# Shaping a minibinder against ribosomal protein uL11

The target was uL11, a protein of the large ribosomal subunit. Its binding site comprised a proline-rich loop, the helix that follows it, and a short turn leading into the next helix.

Target sequence: MAKKIDGYIKLQVPAGKANPSPPIGPALGQRGVNIMAFCKEFNAATQKLEVGLPIPVVITVYNDKSFTFIMKTPPASILLKKAAGIQKGSSVPNKTKVGKLTRAQLEEIATTKEPDLTGADLDARVRTIAGSARSMGLEVEL

Starting binder, 85 residues in three helices: GSEEEFEEMMRVFEEEMEKQWREEQSYKGDPEKLIKALIYLIRMAEYLLEDYEREPDPETRKLIFIFILRYIRLIRELIELLREQ

Backbone model:
Amino acid sequence: MAKKIDGYIKLQVPAGKANPSPPIGPALGQRGVNIMAFCKEFNAATQKLEVGLPIPVVITVYNDKSFTFIMKTPPASILLKKAAGIQKGSSVPNKTKVGKLTRAQLEEIATTKEPDLTGADLDARVRTIAGSARSMGLEVEL
Amino acid sequence: GSEEEFEEMMRVFEEEMEKQWREEQSYKGDPEKLIKALIYLIRMAEYLLEDYEREPDPETRKLIFIFILRYIRLIRELIELLREQ
Repeated sequence: MAKKIDGYIKLQVPAGKANPSPPIGPALGQRGVNIMAFCKEFNAATQKLEVGLPIPVVITVYNDKSFTFIMKTPPASILLKKAAGIQKGSSVPNKTKVGKLTRAQLEEIATTKEPDLTGADLDARVRTIAGSARSMGLEVEL
Repeated sequence: GSEEEFEEMMRVFEEEMEKQWREEQSYKGDPEKLIKALIYLIRMAEYLLEDYEREPDPETRKLIFIFILRYIRLIRELIELLREQ
């Protein structure tokens, strides 16, 4: 029998680093959700990911205080920065390049972002990701 | 295993608690912000106490208790900071 949804909690949680400190603790505690259960489940679900990678999470809270959650892929800008080894993009993208990406790296990011991308095939998804990279001042090798 | 997962969670939690304390020290001279921070920490301890009371696994209960004690220490430090105002 389906439970009734009481609401949603939207957070960004670093992979492998969920713990009861803010903002996780208060966000869940306010709704009566078991904080430790979420932390343990999220950390287990993100074991294979780079530790500290910010993961957007949508937690569904039910009227009996149980929860489920889904994880969304990180924003493309974060994935691109990590692949290129930079902390921030260029403020003048067409004049100052801050890093370089290969087709293979773009393919990996496009595959990671597959649920969130609109492109029909890998080449289209790679071109979408390449556009984002250029917008932040990265050179792209296609 | 679960022992390694608990140790990592404790380590990351302590890092975040130290960051929280540094942020609260930046509120020196603003008693209203310090009082809001105090209320916030007390609520966190209450939320964790609720988790503690409903947790059947002894090792997880022990970990929750450690987190509660760490919040209580931060509350005490913040009270001392307020007394200096």

All structures and outcomes here were computed, so statements about binding express predicted interface quality, untested by experiment.

In the starting model, the binder's first helix lay along the target loop from Lys17 to Ser21. Its second helix crossed target Gly25, Pro26 and Gly29 and reached Asn34 and Ile35, while its third met target Pro20 and Met36. Each mutant was made from the best design so far, called the baseline, and compared with it.

## Mutant 1

Four binder mutations came together: phenylalanine 13 to glutamine, tyrosine 47 to valine, aspartate 51 to leucine and arginine 54 to glutamine. They greatly decreased predicted affinity, and no reliable complex emerged.

Binder Asp51 had hydrogen-bonded to the backbone of target Ile35 and Met36, which a leucine side chain cannot do. The aromatic rings over target Pro20 and Pro26 were also removed, so several losses may have combined. The starting design remained the baseline.

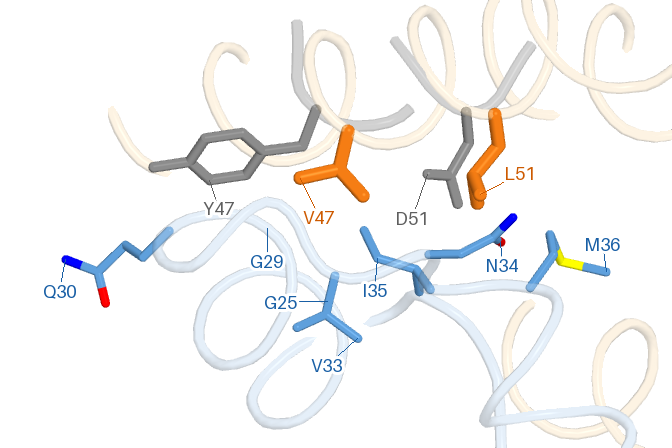
Tyrosine 47 to valine and aspartate 51 to leucine are overlaid on the baseline pose, with old side chains gray, new ones orange, and target residues including Gly29, Ile35 and Met36 blue. Each close-up shows one of several predicted models, with close polar atoms joined by dashes; the text counts only contacts that most of the models share.

## Mutant 2

Relative to the baseline, valine 12 to glutamate, tyrosine 40 to methionine, tyrosine 47 to leucine and arginine 54 to lysine made a poorer predicted binder.

Binder Glu12 and Glu8 formed salt bridges with target Lys17, but the second helix lost ground. Met40 lacked the tyrosine's contacts with target Pro22 and Pro26, Leu47 reached only target Gly29, and Lys54 lost the hydrogen bond to target Gly32. The new charge pairs apparently could not compensate, and the mutant was dropped.

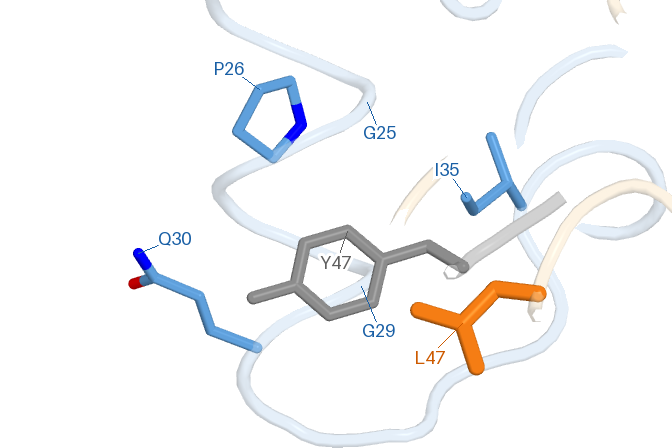
Tyrosine 47 to leucine is shown beside target Pro26, Gly29 and Gln30.

## Mutant 3

With phenylalanine 6 to lysine, valine 12 to threonine, tyrosine 47 to tryptophan and leucine 48 to alanine, predicted binding weakened sharply.

The binder could not be placed with confidence. Its Leu48 had rested on target Pro20, so alanine may have left a hollow there, while tryptophan may have crowded the target helix near Gly29. Neither effect was isolated, and the baseline stood.

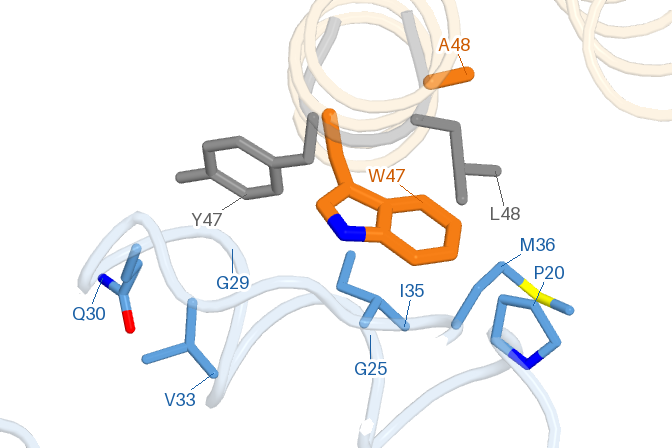
Tyrosine 47 to tryptophan and leucine 48 to alanine are overlaid on the baseline pose near target Pro20, Gly29 and Ile35.

## Mutant 4

Changing glutamate 16 to aspartate, tyrosine 40 to glutamate, arginine 54 to lysine and phenylalanine 67 to leucine left predicted affinity about the same.

In the first helix, Glu16 had simply leaned on target Ser21, whereas the shorter Asp16 hydrogen-bonded to it and to Asn19. Binder positions 40 and 54 disengaged, and Leu67 kept target Pro20 but lost Met36. Gains and losses plausibly cancelled, and the mutations were not kept.

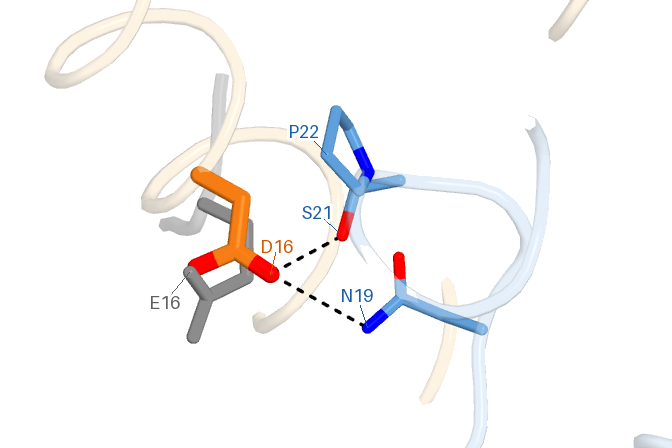
Glutamate 16 to aspartate is shown with target Asn19, Ser21 and Pro22.

## Mutant 5

Compared with the baseline, methionine 9 to serine alone made a far poorer predicted binder.

Met9 had extended from the first helix to target Asn19, Met36 and Cys39. Small, polar serine probably could not fill that largely nonpolar space. The model found no dependable binding arrangement, and methionine stayed.

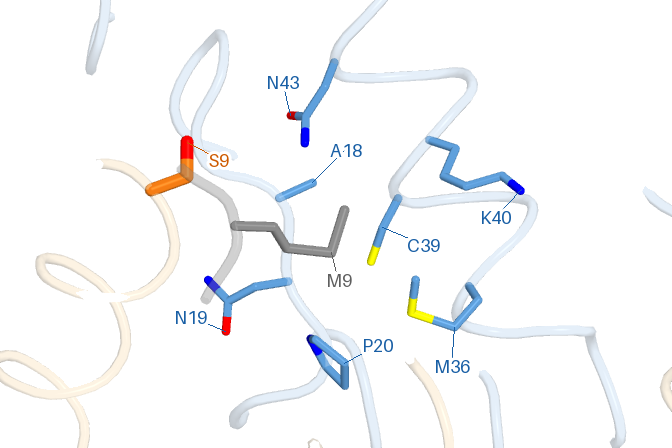
Methionine 9 to serine is overlaid on the baseline pose among target Asn19, Met36 and Cys39.

## Mutant 6

With glutamate 5 to valine, methionine 9 to phenylalanine, methionine 17 to arginine and phenylalanine 67 to leucine, modelled binding fell steeply.

The complex became uncertain. A rigid ring may have fitted badly where the binder's flexible Met9 had been, or arginine may have been unwelcome against target Ser21. Leu67 was a less likely culprit, having been tolerated in mutant 4. The set was discarded.

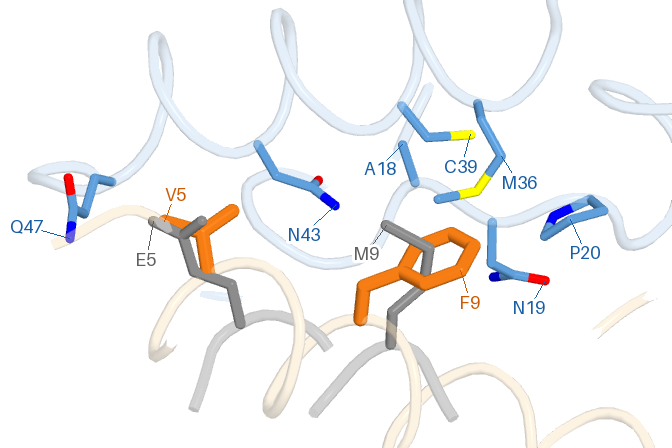
Methionine 9 to phenylalanine and glutamate 5 to valine are shown near target Asn19, Cys39 and Gln47.

## Mutant 7

Within the binder, phenylalanine 13 to leucine greatly decreased predicted affinity.

Phe13, in the first helix, had covered target Asn19, Pro20 and Ser21. Leucine is also hydrophobic, yet it gave no convincing complex, suggesting that this loop needed the broad, flat face of the phenyl ring. Phenylalanine was retained.

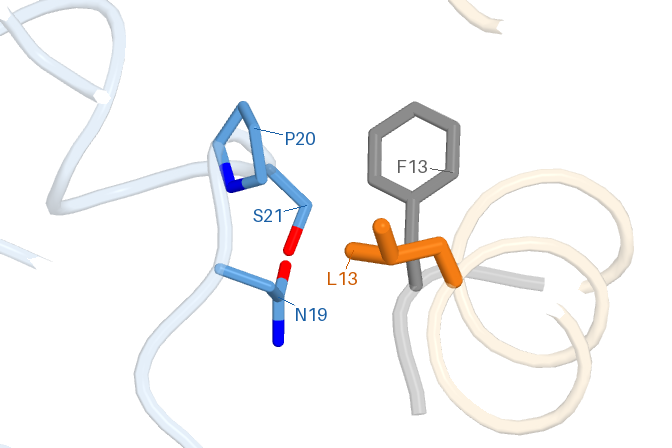
Phenylalanine 13 to leucine is shown against target Asn19, Pro20 and Ser21.

## Mutant 8

Against the baseline, tyrosine 47 to tryptophan, aspartate 51 to asparagine, arginine 54 to leucine and tyrosine 71 to phenylalanine produced a much poorer predicted binder.

Binder Asp51, Arg54 and Tyr71 had all hydrogen-bonded to the target backbone, the last at Pro20. Removing their charges or hydroxyl may have loosened these anchors, although tryptophan could also have contributed. The binder's placement was unresolved, and the baseline held.

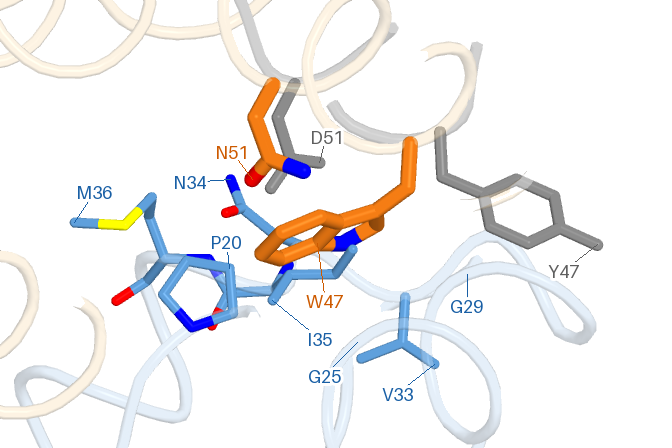
Tyrosine 47 to tryptophan and aspartate 51 to asparagine are overlaid on the baseline pose near target Gly29, Ile35 and Met36.

## Mutant 9

With tyrosine 47 to glutamine alone, predicted binding weakened greatly.

Tyr47, in the second helix, had lain across target Pro26, Gly29 and Gln30. Glycine leaves a flat patch on a helix that a ring can cover, and in this version of the binder glutamine apparently could not replace that packing. No trustworthy complex formed, so the baseline was unchanged.

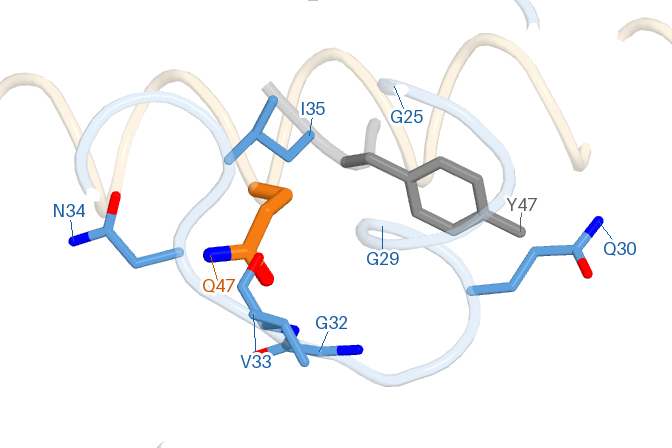
Tyrosine 47 to glutamine is shown with target Gly29, Gln30 and Ile35.

## Mutant 10

The methionine 44 to alanine mutation increased the binder's predicted affinity.

Met44, in the second helix, had touched target Gly25 and Pro26, while alanine touched only Pro26. Contacts appeared elsewhere, however: binder Gln20 and Tyr71 reached target Pro22, and binder Leu48 reached target Ile35. The long methionine had probably propped the surfaces apart. This mutant became the baseline.

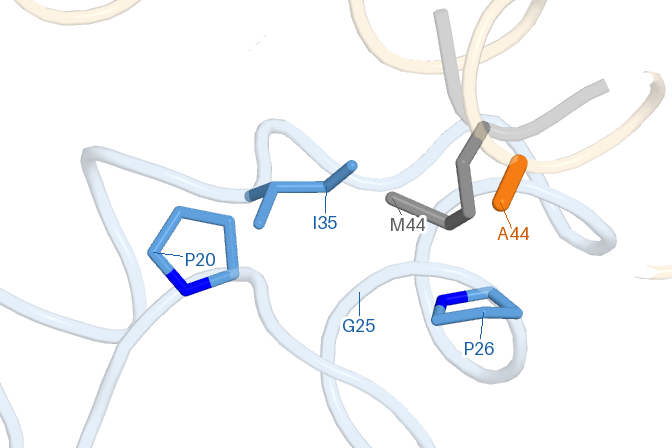
Methionine 44 to alanine is shown facing target Gly25 and Pro26.

## Mutant 11

Relative to the new baseline, leucine 41 to lysine made a poorer predicted binder.

Leu41, in the second helix, had only grazed target Pro22, and lysine made fuller contact, so the contacts did not explain the decline. Placing a charge beside a nonpolar proline was one possible cost. Leucine stayed.

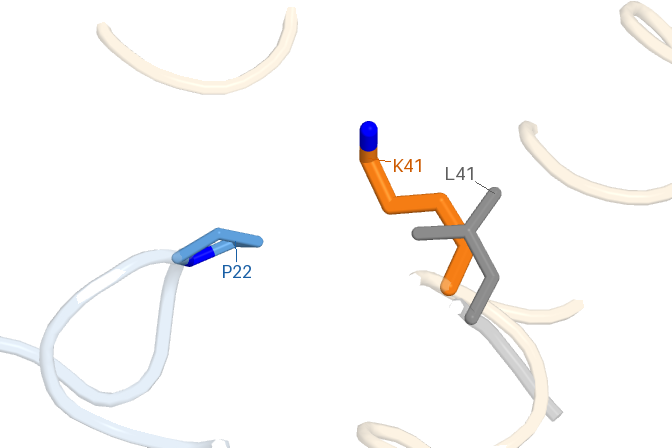
Leucine 41 to lysine is shown beside target Pro22.

## Mutant 12

With valine 12 to aspartate, aspartate 51 to glutamate, threonine 60 to valine and phenylalanine 67 to isoleucine, computed binding dropped sharply.

In the binder's third helix, Thr60 had hydrogen-bonded to target Lys40, and Phe67 had spanned target Pro20 and Met36. Valine lacks the hydroxyl, and branched isoleucine may have fitted poorly, but without a credible complex the cause remained open. Nothing was carried forward.

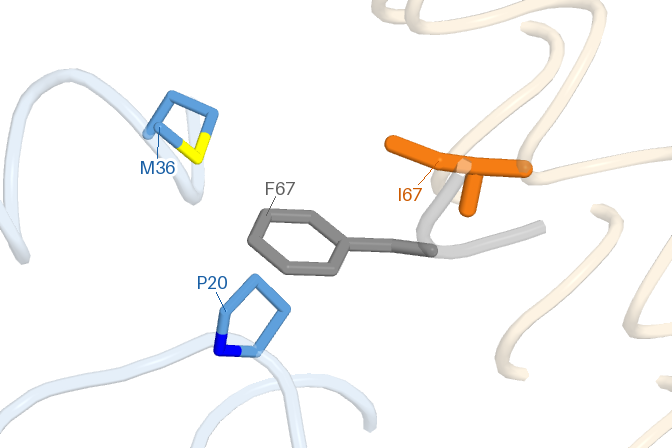
Phenylalanine 67 to isoleucine is overlaid on the baseline pose beside target Pro20 and Met36.

## Mutant 13

Mutating valine 12 to tyrosine, glutamate 16 to glutamine, leucine 41 to tryptophan and alanine 44 to tryptophan greatly lowered predicted affinity.

Binder Ala44 had sat directly against target Pro26. Since trimming that side chain had helped, tryptophan probably obstructed the approach, though the other mutations may have added to the damage. No clear docking emerged, and the baseline stood.

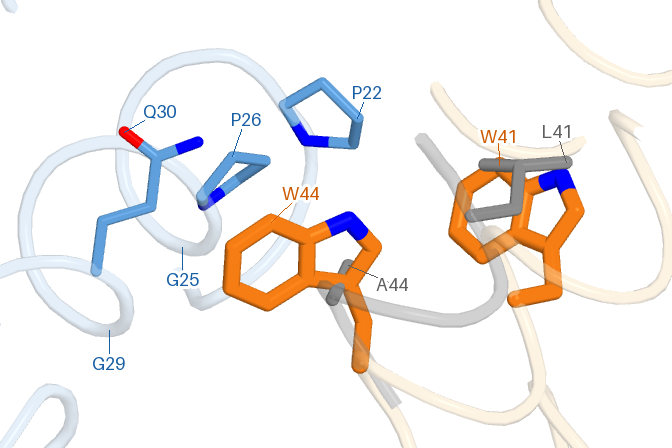
Alanine 44 to tryptophan and leucine 41 to tryptophan are shown near target Pro22, Gly25 and Pro26.

## Mutant 14

Compared with the baseline, valine 12 to threonine, methionine 17 to threonine, phenylalanine 67 to tyrosine and tyrosine 71 to serine gave a far poorer predicted binder.

Binder Tyr71 had hydrogen-bonded to the backbone of target Pro20 and pressed against Pro22, and serine was probably too short for either job. Tyr67 also brought a hydroxyl toward nonpolar target Pro20 and Met36. The modelled complex was unreliable, and the set was dropped.

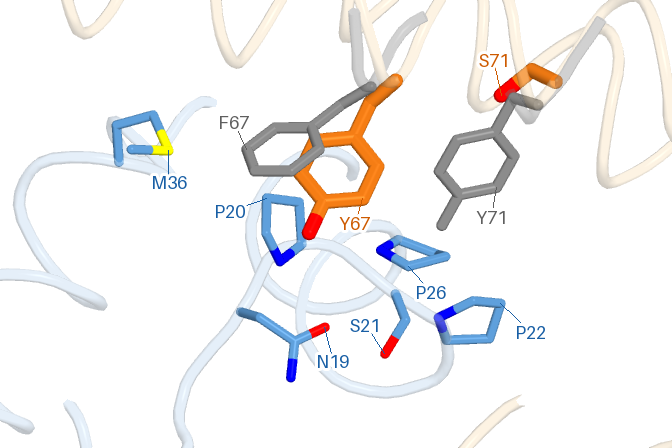
Phenylalanine 67 to tyrosine and tyrosine 71 to serine are overlaid on the baseline pose near target Pro20, Pro22 and Met36.

## Mutant 15

With phenylalanine 6 to tryptophan, phenylalanine 13 to tyrosine, glutamate 16 to lysine and leucine 48 to arginine, predicted binding weakened severely.

Binder Leu48 had nestled against target Pro20 and Ile35, a likely poor setting for arginine's charge. Tyr13 and Lys16 may also have upset the fit around target Ser21. The binder found no well-defined position, and the baseline was retained.

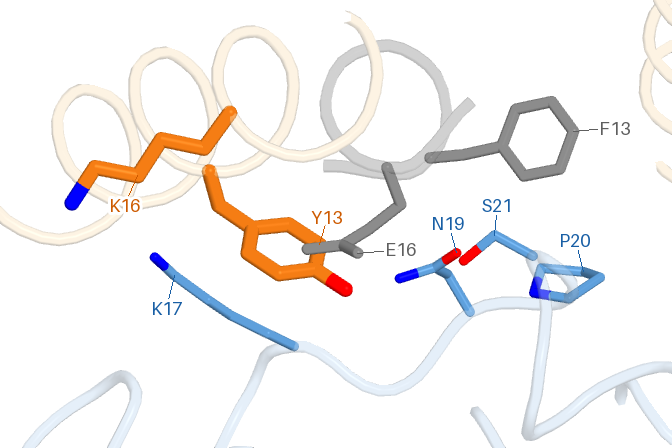
Phenylalanine 13 to tyrosine and glutamate 16 to lysine are overlaid on the baseline pose along target Lys17, Asn19, Pro20 and Ser21.

## Mutant 16

Together, phenylalanine 6 to isoleucine, glutamate 16 to asparagine, leucine 34 to isoleucine and aspartate 51 to glutamate increased predicted affinity.

Binder Asn16 gained a hydrogen bond to target Ser21, echoing the aspartate in mutant 4. Glu51 kept the backbone hydrogen bonds to target Ile35 and Met36 and added packing against Met36. A carboxylate suits the start of a helix, where backbone amides lack their usual partners.

Neither new isoleucine made steady contact, and binder Phe6's packing on target Lys40 was gone, as was Arg54's hydrogen bond to target Gly32. Positions 16 and 51 were the likeliest contributors, although Glu51 had not rescued mutant 12. All four mutations entered the baseline.

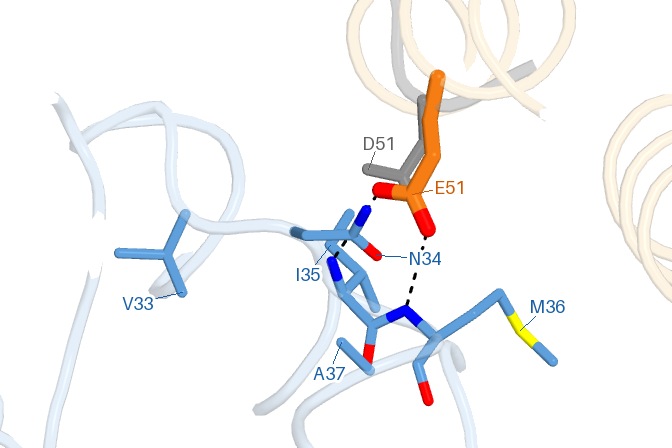
Aspartate 51 to glutamate is shown with target Asn34, Ile35 and Met36.

## Mutant 17

Relative to that baseline, valine 12 to asparagine, arginine 22 to glutamate, arginine 43 to alanine and tyrosine 47 to glutamine made a better predicted binder.

Binder Gln47 kept target Gly29 but exchanged Pro26 and Gln30 for Gly32, Val33 and Ile35. Binder Ala43 took over target Gln30, and Ala44 gained target Gly25. Elsewhere in the binder, Asn12 only brushed the target, Glu22 made no steady contact, and Thr60 lost its contacts.

Glutamine 47 alone had been very damaging in mutant 9. Here, alanines at 43 and 44 may have let the second helix settle where glutamine fitted, though no mutant isolated that effect. All four mutations were kept.

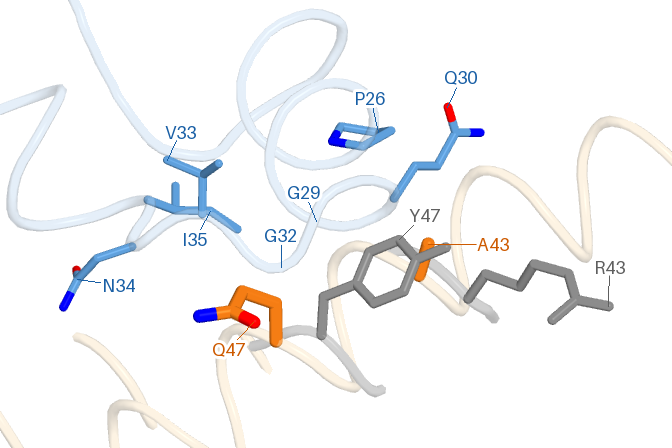
Tyrosine 47 to glutamine and arginine 43 to alanine are shown against target Gly29, Gln30, Val33 and Ile35.

## What the predictions favored

Mutant 17 was the best design overall, with a confidently modelled interface and far better predicted binding than the start.

Final sequence: GSEEEIEEMMRNFEENMEKQWEEEQSYKGDPEKIIKALIYLIAAAEQLLEEYEREPDPETRKLIFIFILRYIRLIRELIELLREQ

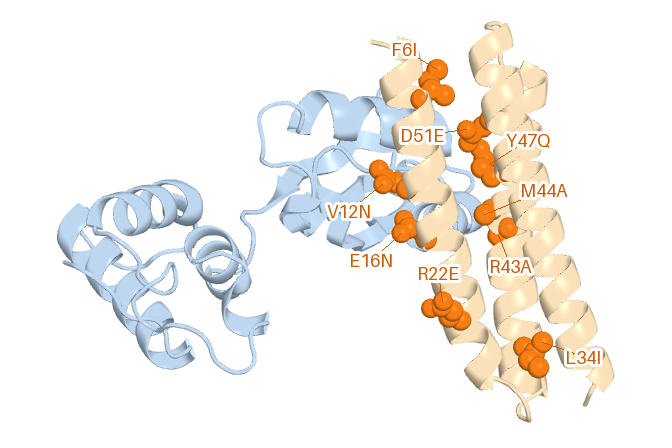
The final complex is shown with the target pale blue, the binder pale orange, and side chains that differ from the start as orange spheres.

Around the target's proline-rich loop and Met36, the predictions favored a well-fitted nonpolar cover. Single mutations supported binder Met9 and Phe13 most clearly. Contacts and combined mutants also pointed to Leu48, Phe67 and Tyr71, whose hydroxyl bonded to the target backbone. The favored polar anchors were a short hydrogen-bonding side chain at binder position 16, facing target Ser21, and a carboxylate at 51, facing the backbone of target Ile35 and Met36.

Opposite the target helix carrying Gly25 and Gly29, the predictions favored small side chains: alanine at binder position 44, and possibly at 43. Position 47 depended on its surroundings, with tyrosine preferred in the starting binder and glutamine accommodated in the final one. The predictions argued against shrinking binder residues 9 or 13 and against lysine at 41, and, less directly, against large side chains at 44, charge at 48 and loss of the carboxylate at 51.